The site on this target, a DUF5020 domain-containing protein from unclassified Bacteroidota, posed a mixed chemical problem. Its strands and loops presented aromatic and aliphatic side chains among acidic and basic ones, so a binder had to cover greasy surfaces without leaving polar groups stranded. All structures and binding effects described here were inferred by computation, not observed in experiments.

Target sequence: MKTLVFLSSFLISVSLSAQNIQLHYDFGKDRKFFTATLEMFKPDTLGSTFWFVDLDYSSNFDFDGEFRSMSAAYWEISREFYIPGIKKIKGIEQLAFHIEYNDGFGAGRDTASNIMTAFTFNSVFLTGFSYPIRIGNTVFATMLLCRLPRGLDDPDFQFTTTWFQPVWKNRILLTGFIDVWSQDKIGNRDEKEIVFQSEPQIWFMITPKIAVGGEVEIDKNFPVGPADWQFIPTLGLRWEF

Starting minibinder sequence: QEYYINLNDLLSKYYKITVGRNVKEEDLDEKIDKADEVIEKAMKGEKVEIEEPALRRIIMGNRIIYIAIEPLN

Here is the predicted structure of the unmutated complex.
């Protein structure tokens, strides 16, 4: 039966479905802090589950020059479902249903009161479809999603594609994502803007479970930070456990 | 005693809150000043009628973040 598709999509995902934690030093102009990421990908007989938590250690609060405390946490959880009978429909044999929830919070110094102030990011429910697209030897899990931000009346759209490609006999991992989504402009809800974010990563395996590497975060109109194109490199450690 | 202020707990009864950044608004200072009134009244349990977004500026690490405060409807 479809052994090649199984090997290229499932076996790569299954063999690398363990949890991992990453520690990055962010060299960006307005960054210069540590971030941590915990993430998990787990396929099963009904589909897959993916989640991550990003933690920023960028607090303005400083204890005698110690490592800065956490100032933000952002997380996503998604579930994909294989669609019963979909393999019988030519052209969409691998279509999957996708649901997702994004949430988080941050804290910083209010410039008017000079008091540390906490706030939540607007949580987002997403739903839509996912399809694996092969380009060369790499599979891109590609998604078209409807975004439903909490507290906003108008839905938005999101395009996402992700890759996870070991190369050089599993000595190097190339992984990352591209997200493009719509949102309301601040101060003018009659207009939309398009947000771009991508985080291509490269990891050099020191052991089968420990890597050194990093990413470049590439942003335009991202909700946190400058609106202009940003190119934000990191250096990091990755541990699969 | 010093505490963090939680803007969502304070404001969500009366307003929508959206995290944003970098606005090209000529009236940025006025919108920031309006947020002072909105928050002061909310501390007393009172709503301020607003037509345009009020903005609160937060420094998170080295990054500037604007919080937009908008009417619920």
């Amino acid at each position: 039966m479809k052994t090649l598709v199984f090997l290229s999509s499932f076996l790569i995902s299954v063999s690398l479905s363990a949890q991992n934690i990453q520690l990055h030093y962010d060299f960006g102009k307005d960054r210069k802090f540590f971030t941590a990421t915990l993430e998990m990908f787990k396929p099963d007989t009904l589909g897959s589950t993916f989640w991550f938590v990003d933690l920023d250690y960028s607090s303005n609060f400083d204890f005698d020059g110690e490592f800065r405390s956490m100032s933000a946490a952002y997380w996503e959880i998604s579930r994909e479902f294989y669609i019963p009978g979909i393999k019988k429909i030519k052209g969409i044999e691998q279509l999957a249903f996708h649901i997702e929830y994004n949430d988080g919070f941050g804290a910083g110094r209010d410039t008017a009161s000079n008091i540390m102030t906490a706030f939540t990011f607007n949580s987002v429910f997403l739903t839509g479809f996912s399809y694996p697209i092969r380009i060369g030897n790499t599979v891109f899990a590609t998604m078209l999603l409807c975004r439903l931000p909490r507290g906003l009346d108008d839905p938005d759209f999101q395009f996402t594609t992700t890759w996870f490609q070991p190369v050089w006999k599993n000595r190097i991992l190339l992984t990352g994502f591209i997200d493009v989504w719509s949102q309301d402009k601040i101060g003018n809800r009659d207009e939309k803007e398009i947000v771009f974010q991508s985080e291509p990563q490269i990891w050099f395996m020191i052991t089968p479970k420990i890597a050194v590497g990093g990413e470049v975060e590439i942003d335009k109109n991202f909700p946190v930070g400058p609106a202009d194109w940003q190119f934000i490199p990191t250096l990091g450690l990755r541990w699969e456990f | 005693q010093e505490y963090y202020i939680n803007l969502n707990d304070l404001l969500s009864k009366y307003y929508k809150i959206t995290v944003g950044r970098n606005v090209k608004e000529e009236d940025l200072d006025e919108k920031i000043d309006k947020a002072d009134e909105v928050i002061e009244k909310a501390m007393k349990g009172e709503k301020v009628e607003i037509e345009e977004p009020a903005l609160r500026r937060i420094i998170m690490g080295n990054r500037i973040i604007y919080i937009a405060i908008e009417p619920l409807n």

## Trial 1: Asn22

The edit p.Asn22Gln lengthened a binder loop residue that had rested against target Ala227. The modelled interface was essentially unchanged, and the starting design was kept. Gln22 made a backbone hydrogen bond with target Gly225, apparently an even exchange.

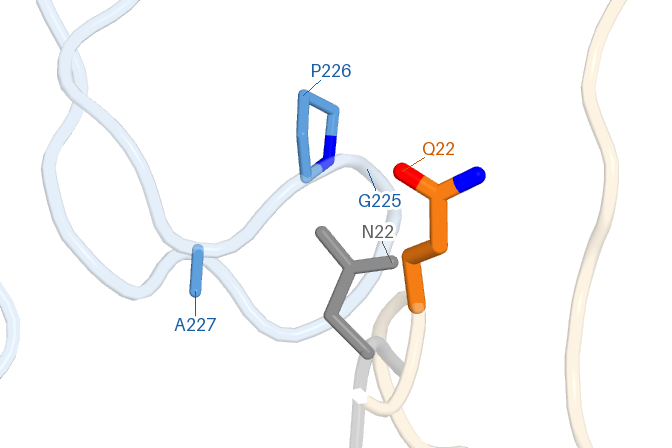
The p.Asn22Gln edit near target Gly225, Pro226 and Ala227, with the old side chain gray, the new one orange and target residues blue. In every panel, a dashed line is a polar contact in that particular model; the discussion ignores those that don't recur across predictions.

## Trial 2: Asn8, Lys16, Asn62 and Glu70

This trial combined p.Asn8Glu, p.Lys16Arg, p.Asn62Phe and p.Glu70Tyr. On the target, Asn8 had hydrogen-bonded to Thr120 and Asn62 to the Arg31 backbone, while Lys16 lay against Arg189 and Glu70 grazed it. The predicted effect was strongly negative, and the edits were discarded. No reliable binding pose emerged, so blame could not be assigned.

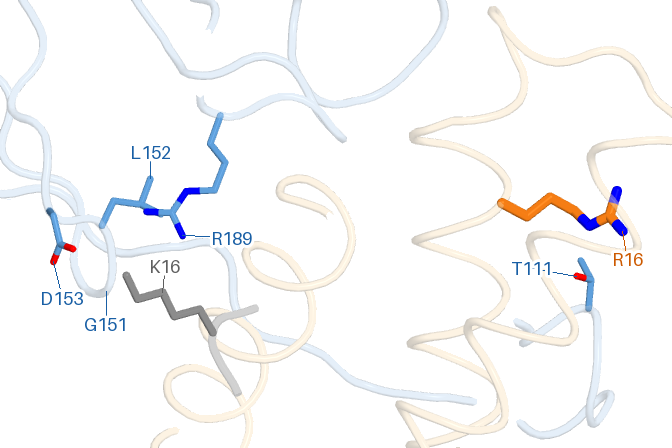
The p.Lys16Arg edit, overlaid on the earlier pose, near target Leu152, Asp153 and Arg189.

## Trial 3: Glu25 and Glu70

The edits p.Glu25Tyr and p.Glu70Ile removed acidic side chains, the first without a steady partner and the second just reaching target Arg189. The predicted effect was neutral, and neither was retained. Tyr25 brushed target Ile186 and Gly187, and Ile70 leaned on Arg189, contacts probably too peripheral to matter.

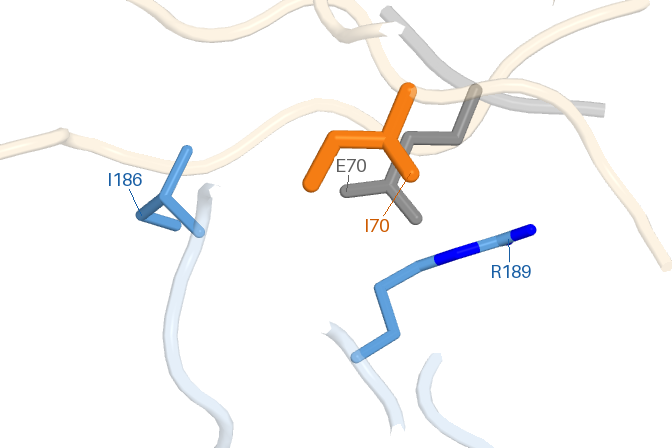
The p.Glu70Ile edit beside target Ile186 and Arg189.

## Trial 4: Ile64 and Ala68

In the binder's third strand, p.Ile64Val shortened a residue with no lasting target contact, and p.Ala68Leu enlarged one touching target Ile186. The modelled interface held level, leaving the starting design in place. Leu68 still met Ile186, so its added bulk seemingly found nothing new to cover.

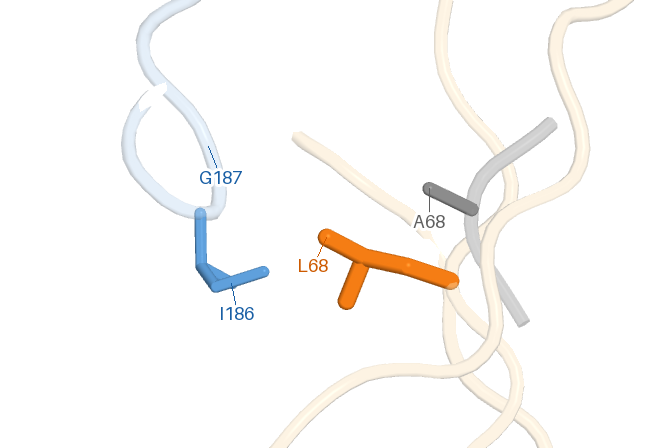
The p.Ala68Leu edit beside target Ile186 and Gly187.

## Trial 5: Lys16 and Arg63

Here p.Lys16Arg accompanied p.Arg63Gln. Lys16 had lain against target Arg189, while Arg63 had formed a salt bridge with target Asp56 and touched Phe33 and the similarly charged Arg31. The modelled interface improved, making this the best design so far.

Arg16 stayed near Arg189 but also reached target Leu152 and formed a salt bridge with Asp184. Gln63 gave up the Asp56 bridge yet kept its packing. The farther reach of arginine, relief of repulsion at Arg31, or both could have been responsible.

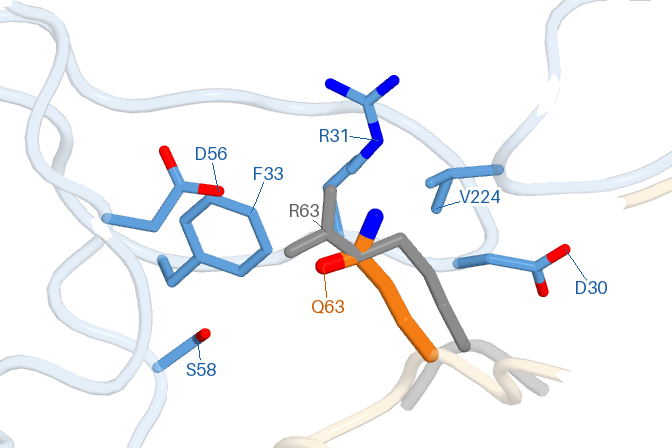
The p.Arg63Gln edit among target Arg31, Phe33 and Asp56.

## Trial 6: Ile5, Leu7, Asp36 and Glu70

The edits were p.Ile5Trp, p.Leu7Gln, p.Asp36Phe and p.Glu70Leu. Ile5 and Leu7 had made backbone hydrogen bonds with target Ala118, and Leu7 also covered Thr117. Asp36 had grazed target Ala112, and Glu70 had bonded to the target's Gly187 backbone. The modelled interface deteriorated sharply, and all were dropped. No dependable pose remained. Bulk and polarity beside the paired backbones may have been disruptive, but no edit was isolated.

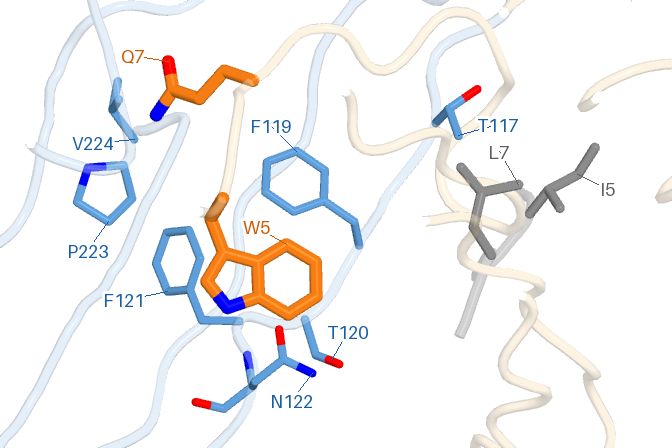
The p.Leu7Gln and p.Ile5Trp edits, overlaid on the earlier pose, near target Thr117, Phe119 and Thr120.

## Trial 7: Arg56

In the binder's second strand, p.Arg56Leu replaced a residue that had formed a salt bridge with target Asp110. The predicted effect was positive, and the edit joined the best design so far. Leu56 scarcely reached Asp110, but binder Ile5 gained backbone pairing with target Met116, and binder Leu7 met target Phe119. An exposed salt bridge competes with water and can be worth little, so exchanging it for better seating elsewhere may have paid.

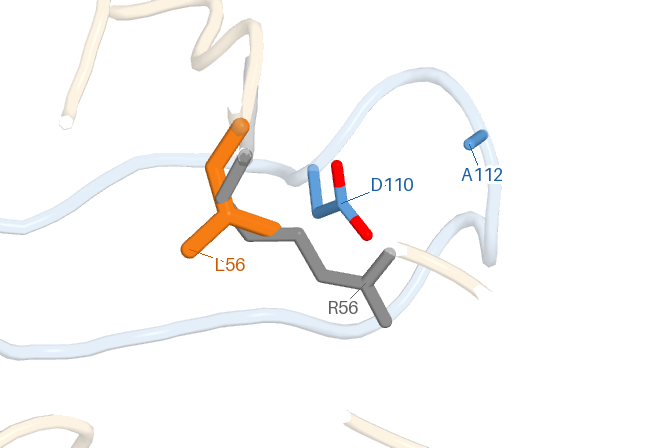
The p.Arg56Leu edit near target Asp110 and Ala112.

## Trial 8: Val19 and Arg21

This trial paired p.Val19Gln with p.Arg21Phe. Val19 had covered target Phe119 and Phe121, while Arg21 had hydrogen-bonded to target Gln183 and the Pro223 backbone. With a negative predicted effect, the pair was rejected. Gln19 bonded to the target backbone at Thr120 and Asn122 but left Phe119. Phe21 lay on target Ile186 and Gly225 without the former hydrogen bonds. Either loss could have contributed.

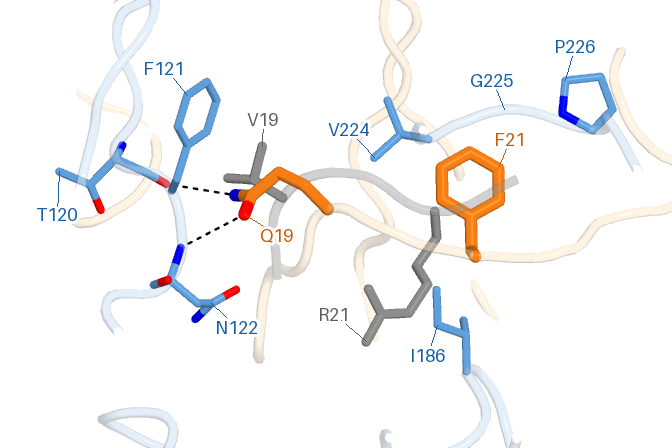
The p.Arg21Phe and p.Val19Gln edits near target Phe121, Asn122, Ile186 and Gly225.

## Trial 9: Met60 and Asn62

Both p.Met60Leu and p.Asn62Glu fell in one binder loop. Met60 had nestled against target Ser71, Ala107 and Phe119, and Asn62 had hydrogen-bonded to the backbone of target Arg31 and Lys32. The modelled interface deteriorated, so neither was kept. Leu60 preserved the packing but lost a backbone bond to target Ser58, and Glu62 only skimmed its neighbours. Unlike an amide, a carboxylate cannot donate hydrogen bonds, which may have mattered here.

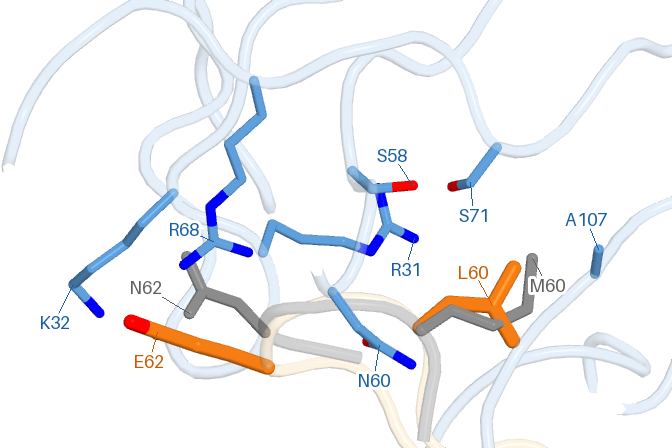
The p.Met60Leu and p.Asn62Glu edits near target Arg31, Lys32, Ser71 and Ala107.

## Trial 10: Asn62

Made alone, p.Asn62Phe replaced the same amide that had bonded to the backbone of target Arg31 and Lys32. The predicted effect was negative, and asparagine stayed. Phe62 rested on target Asp30 and Arg68 without those bonds, suggesting that packing could not substitute for them.

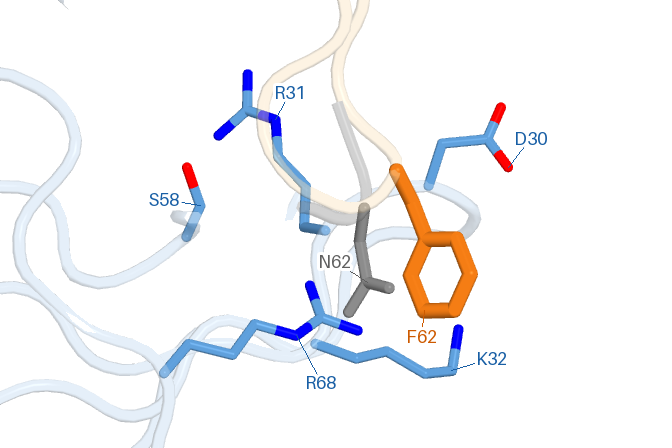
The p.Asn62Phe edit among target Asp30, Arg31, Lys32 and Arg68.

## Trial 11: Val19, Asp36, Leu55 and Ile59

This variant carried p.Val19Pro, p.Asp36Asn, p.Leu55Tyr and p.Ile59Asp. Val19 had covered target Phe119 and Phe121, and Asp36 had touched target Ala112 near the similarly charged Asp110. Leu55 had no steady partner, while Ile59 had touched target Thr111 and paired with the Arg109 backbone. The modelled interface improved, and all the edits entered the best design so far.

Pro19 retained both aromatic contacts, Asn36 removed the charge conflict, Tyr55 reached target Ile186, and Asp59 kept the Arg109 pairing. Reduced repulsion and added hydrophobic coverage were plausible reasons, though their shares could not be separated.

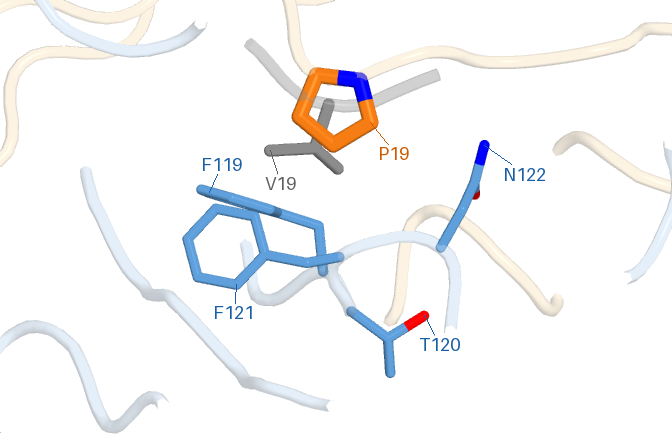
The p.Val19Pro edit beside target Phe119 and Phe121.

## Trial 12: Asn6

The edit p.Asn6Val changed a binder loop residue that had only brushed target Ala118. It was set aside after the modelled interface deteriorated. Val6 made the same marginal contact, and the local interactions offered no clear explanation.

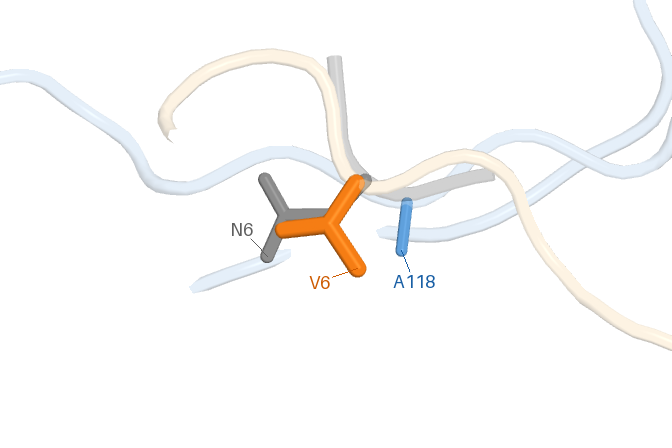
The p.Asn6Val edit beside target Ala118.

## Trial 13: Glu2, Arg21, Gln63 and Ile65

The edits were p.Glu2Tyr, p.Arg21Trp, p.Gln63Pro and p.Ile65Gly. Glu2 had lacked a steady partner. On the target, Arg21 had engaged Glu193 and Pro223, Gln63 had hydrogen-bonded to Arg31, and Ile65 had touched Phe119. The predicted effect was about neutral, and the best design so far stood.

Tyr2 reached target Asp62, Trp21 lay on Pro223, Pro63 met target Phe33 and Ser58, and Gly65 lost contact. New interactions, including a salt bridge from binder Asp59 to target Arg109, may have offset the losses.

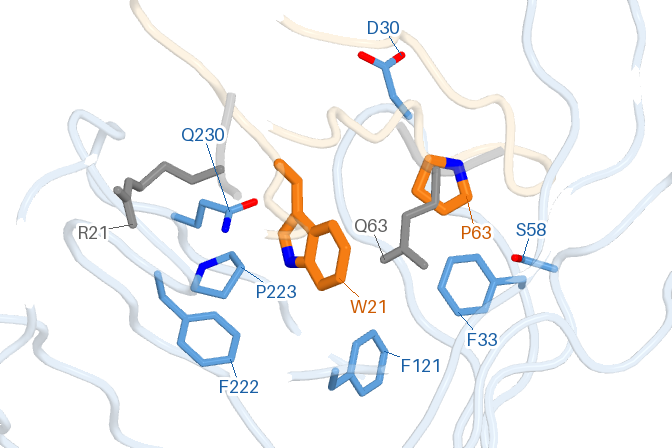
The p.Arg21Trp and p.Gln63Pro edits near target Phe33, Ser58 and Pro223.

## Trial 14: Arg16, Pro19, Met60 and Asn73

This trial combined p.Arg16Lys, p.Pro19Leu, p.Met60His and p.Asn73Gln. Arg16 had formed a salt bridge with target Asp184, Pro19 and Met60 had both touched target Phe119, and Asn73 had grazed target Arg189. The predicted effect was negative, and none was adopted.

Lys16 and Gln73 had no steady contacts. Leu19 shifted toward target Pro223, and His60 hydrogen-bonded to target Asp56 and Ser71, both edited residues leaving Phe119. The new bonds probably failed to repay the lost bridge and packing.

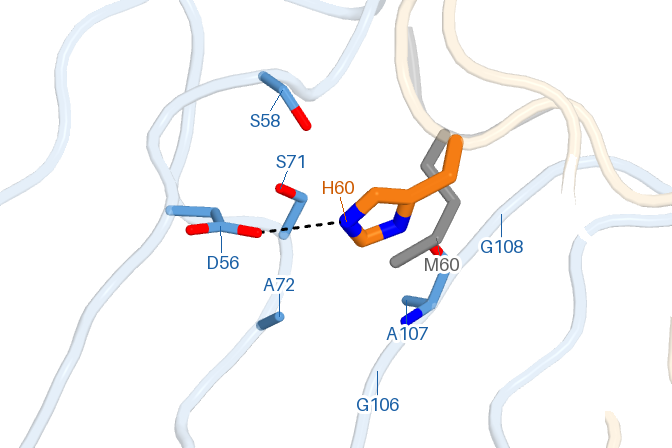
The p.Met60His edit among target Asp56, Ser71 and Ala107.

## Trial 15: Tyr4 and Met60

The edits p.Tyr4Met and p.Met60Phe altered residues that had both touched target Ala107. Tyr4 had also covered target Met116 to Ala118, and Met60 had reached target Ser71 and Phe119. The modelled interface deteriorated, and both were discarded. Met4 kept the same partners, while Phe60 added target Gly108 but lost backbone pairing with Ser59. A rigid ring may have fitted less well than flexible methionine, although neither edit was tested alone.

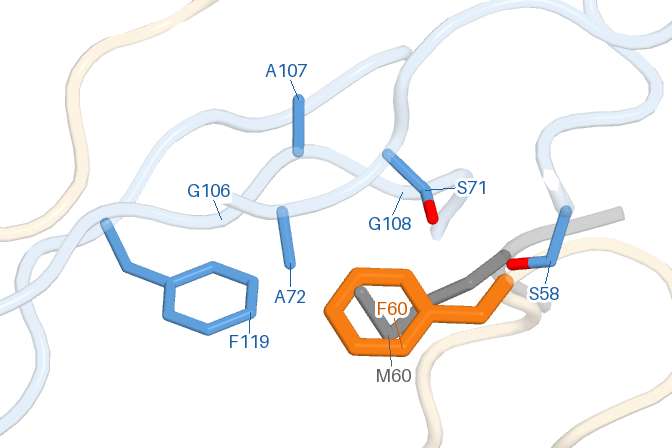
The p.Met60Phe edit among target Ser71, Ala107, Gly108 and Phe119.

## The resulting design

The best design overall came from trial 11 and carried p.Lys16Arg, p.Val19Pro, p.Asp36Asn, p.Leu55Tyr, p.Arg56Leu, p.Ile59Asp and p.Arg63Gln. Its interface was confidently modelled and predicted to be far better than that of the starting design.

Final sequence: QEYYINLNDLLSKYYRITPGRNVKEEDLDEKIDKANEVIEKAMKGEKVEIEEPAYLRIDMGNQIIYIAIEPLN

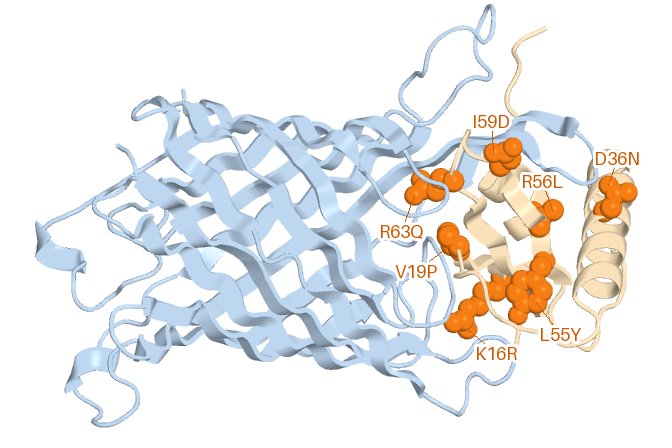
The final complex, with the target pale blue, the binder pale orange and side chains that differ from the start shown as orange spheres.

The predictions favored backbone pairing from binder positions 5 and 7 to target Met116 and Ala118, and from positions 57 and 59 to target Thr111 and Arg109. Around this framework, binder Leu7, Pro19, Met60, Ile65 and Ile67 gave nonpolar cover to target Phe119, Tyr4 lay over target Met116 to Ala118, and Tyr55 reached target Ile186.

Among polar contacts, the favored design had arginine at binder position 16 for target Asp184, asparagine at 8 for target Thr120, and asparagine at 62 for the target's Arg31 backbone. It placed neutral amides at 36 and 63, near target charges, and preferred leucine to arginine at 56 despite the lost salt bridge.

Single edits argued against phenylalanine at binder position 62 and valine at 6. Combined edits suggested, less firmly, avoiding replacement of Met60, a polar residue at 19, and disturbance of positions 5, 7 and 8.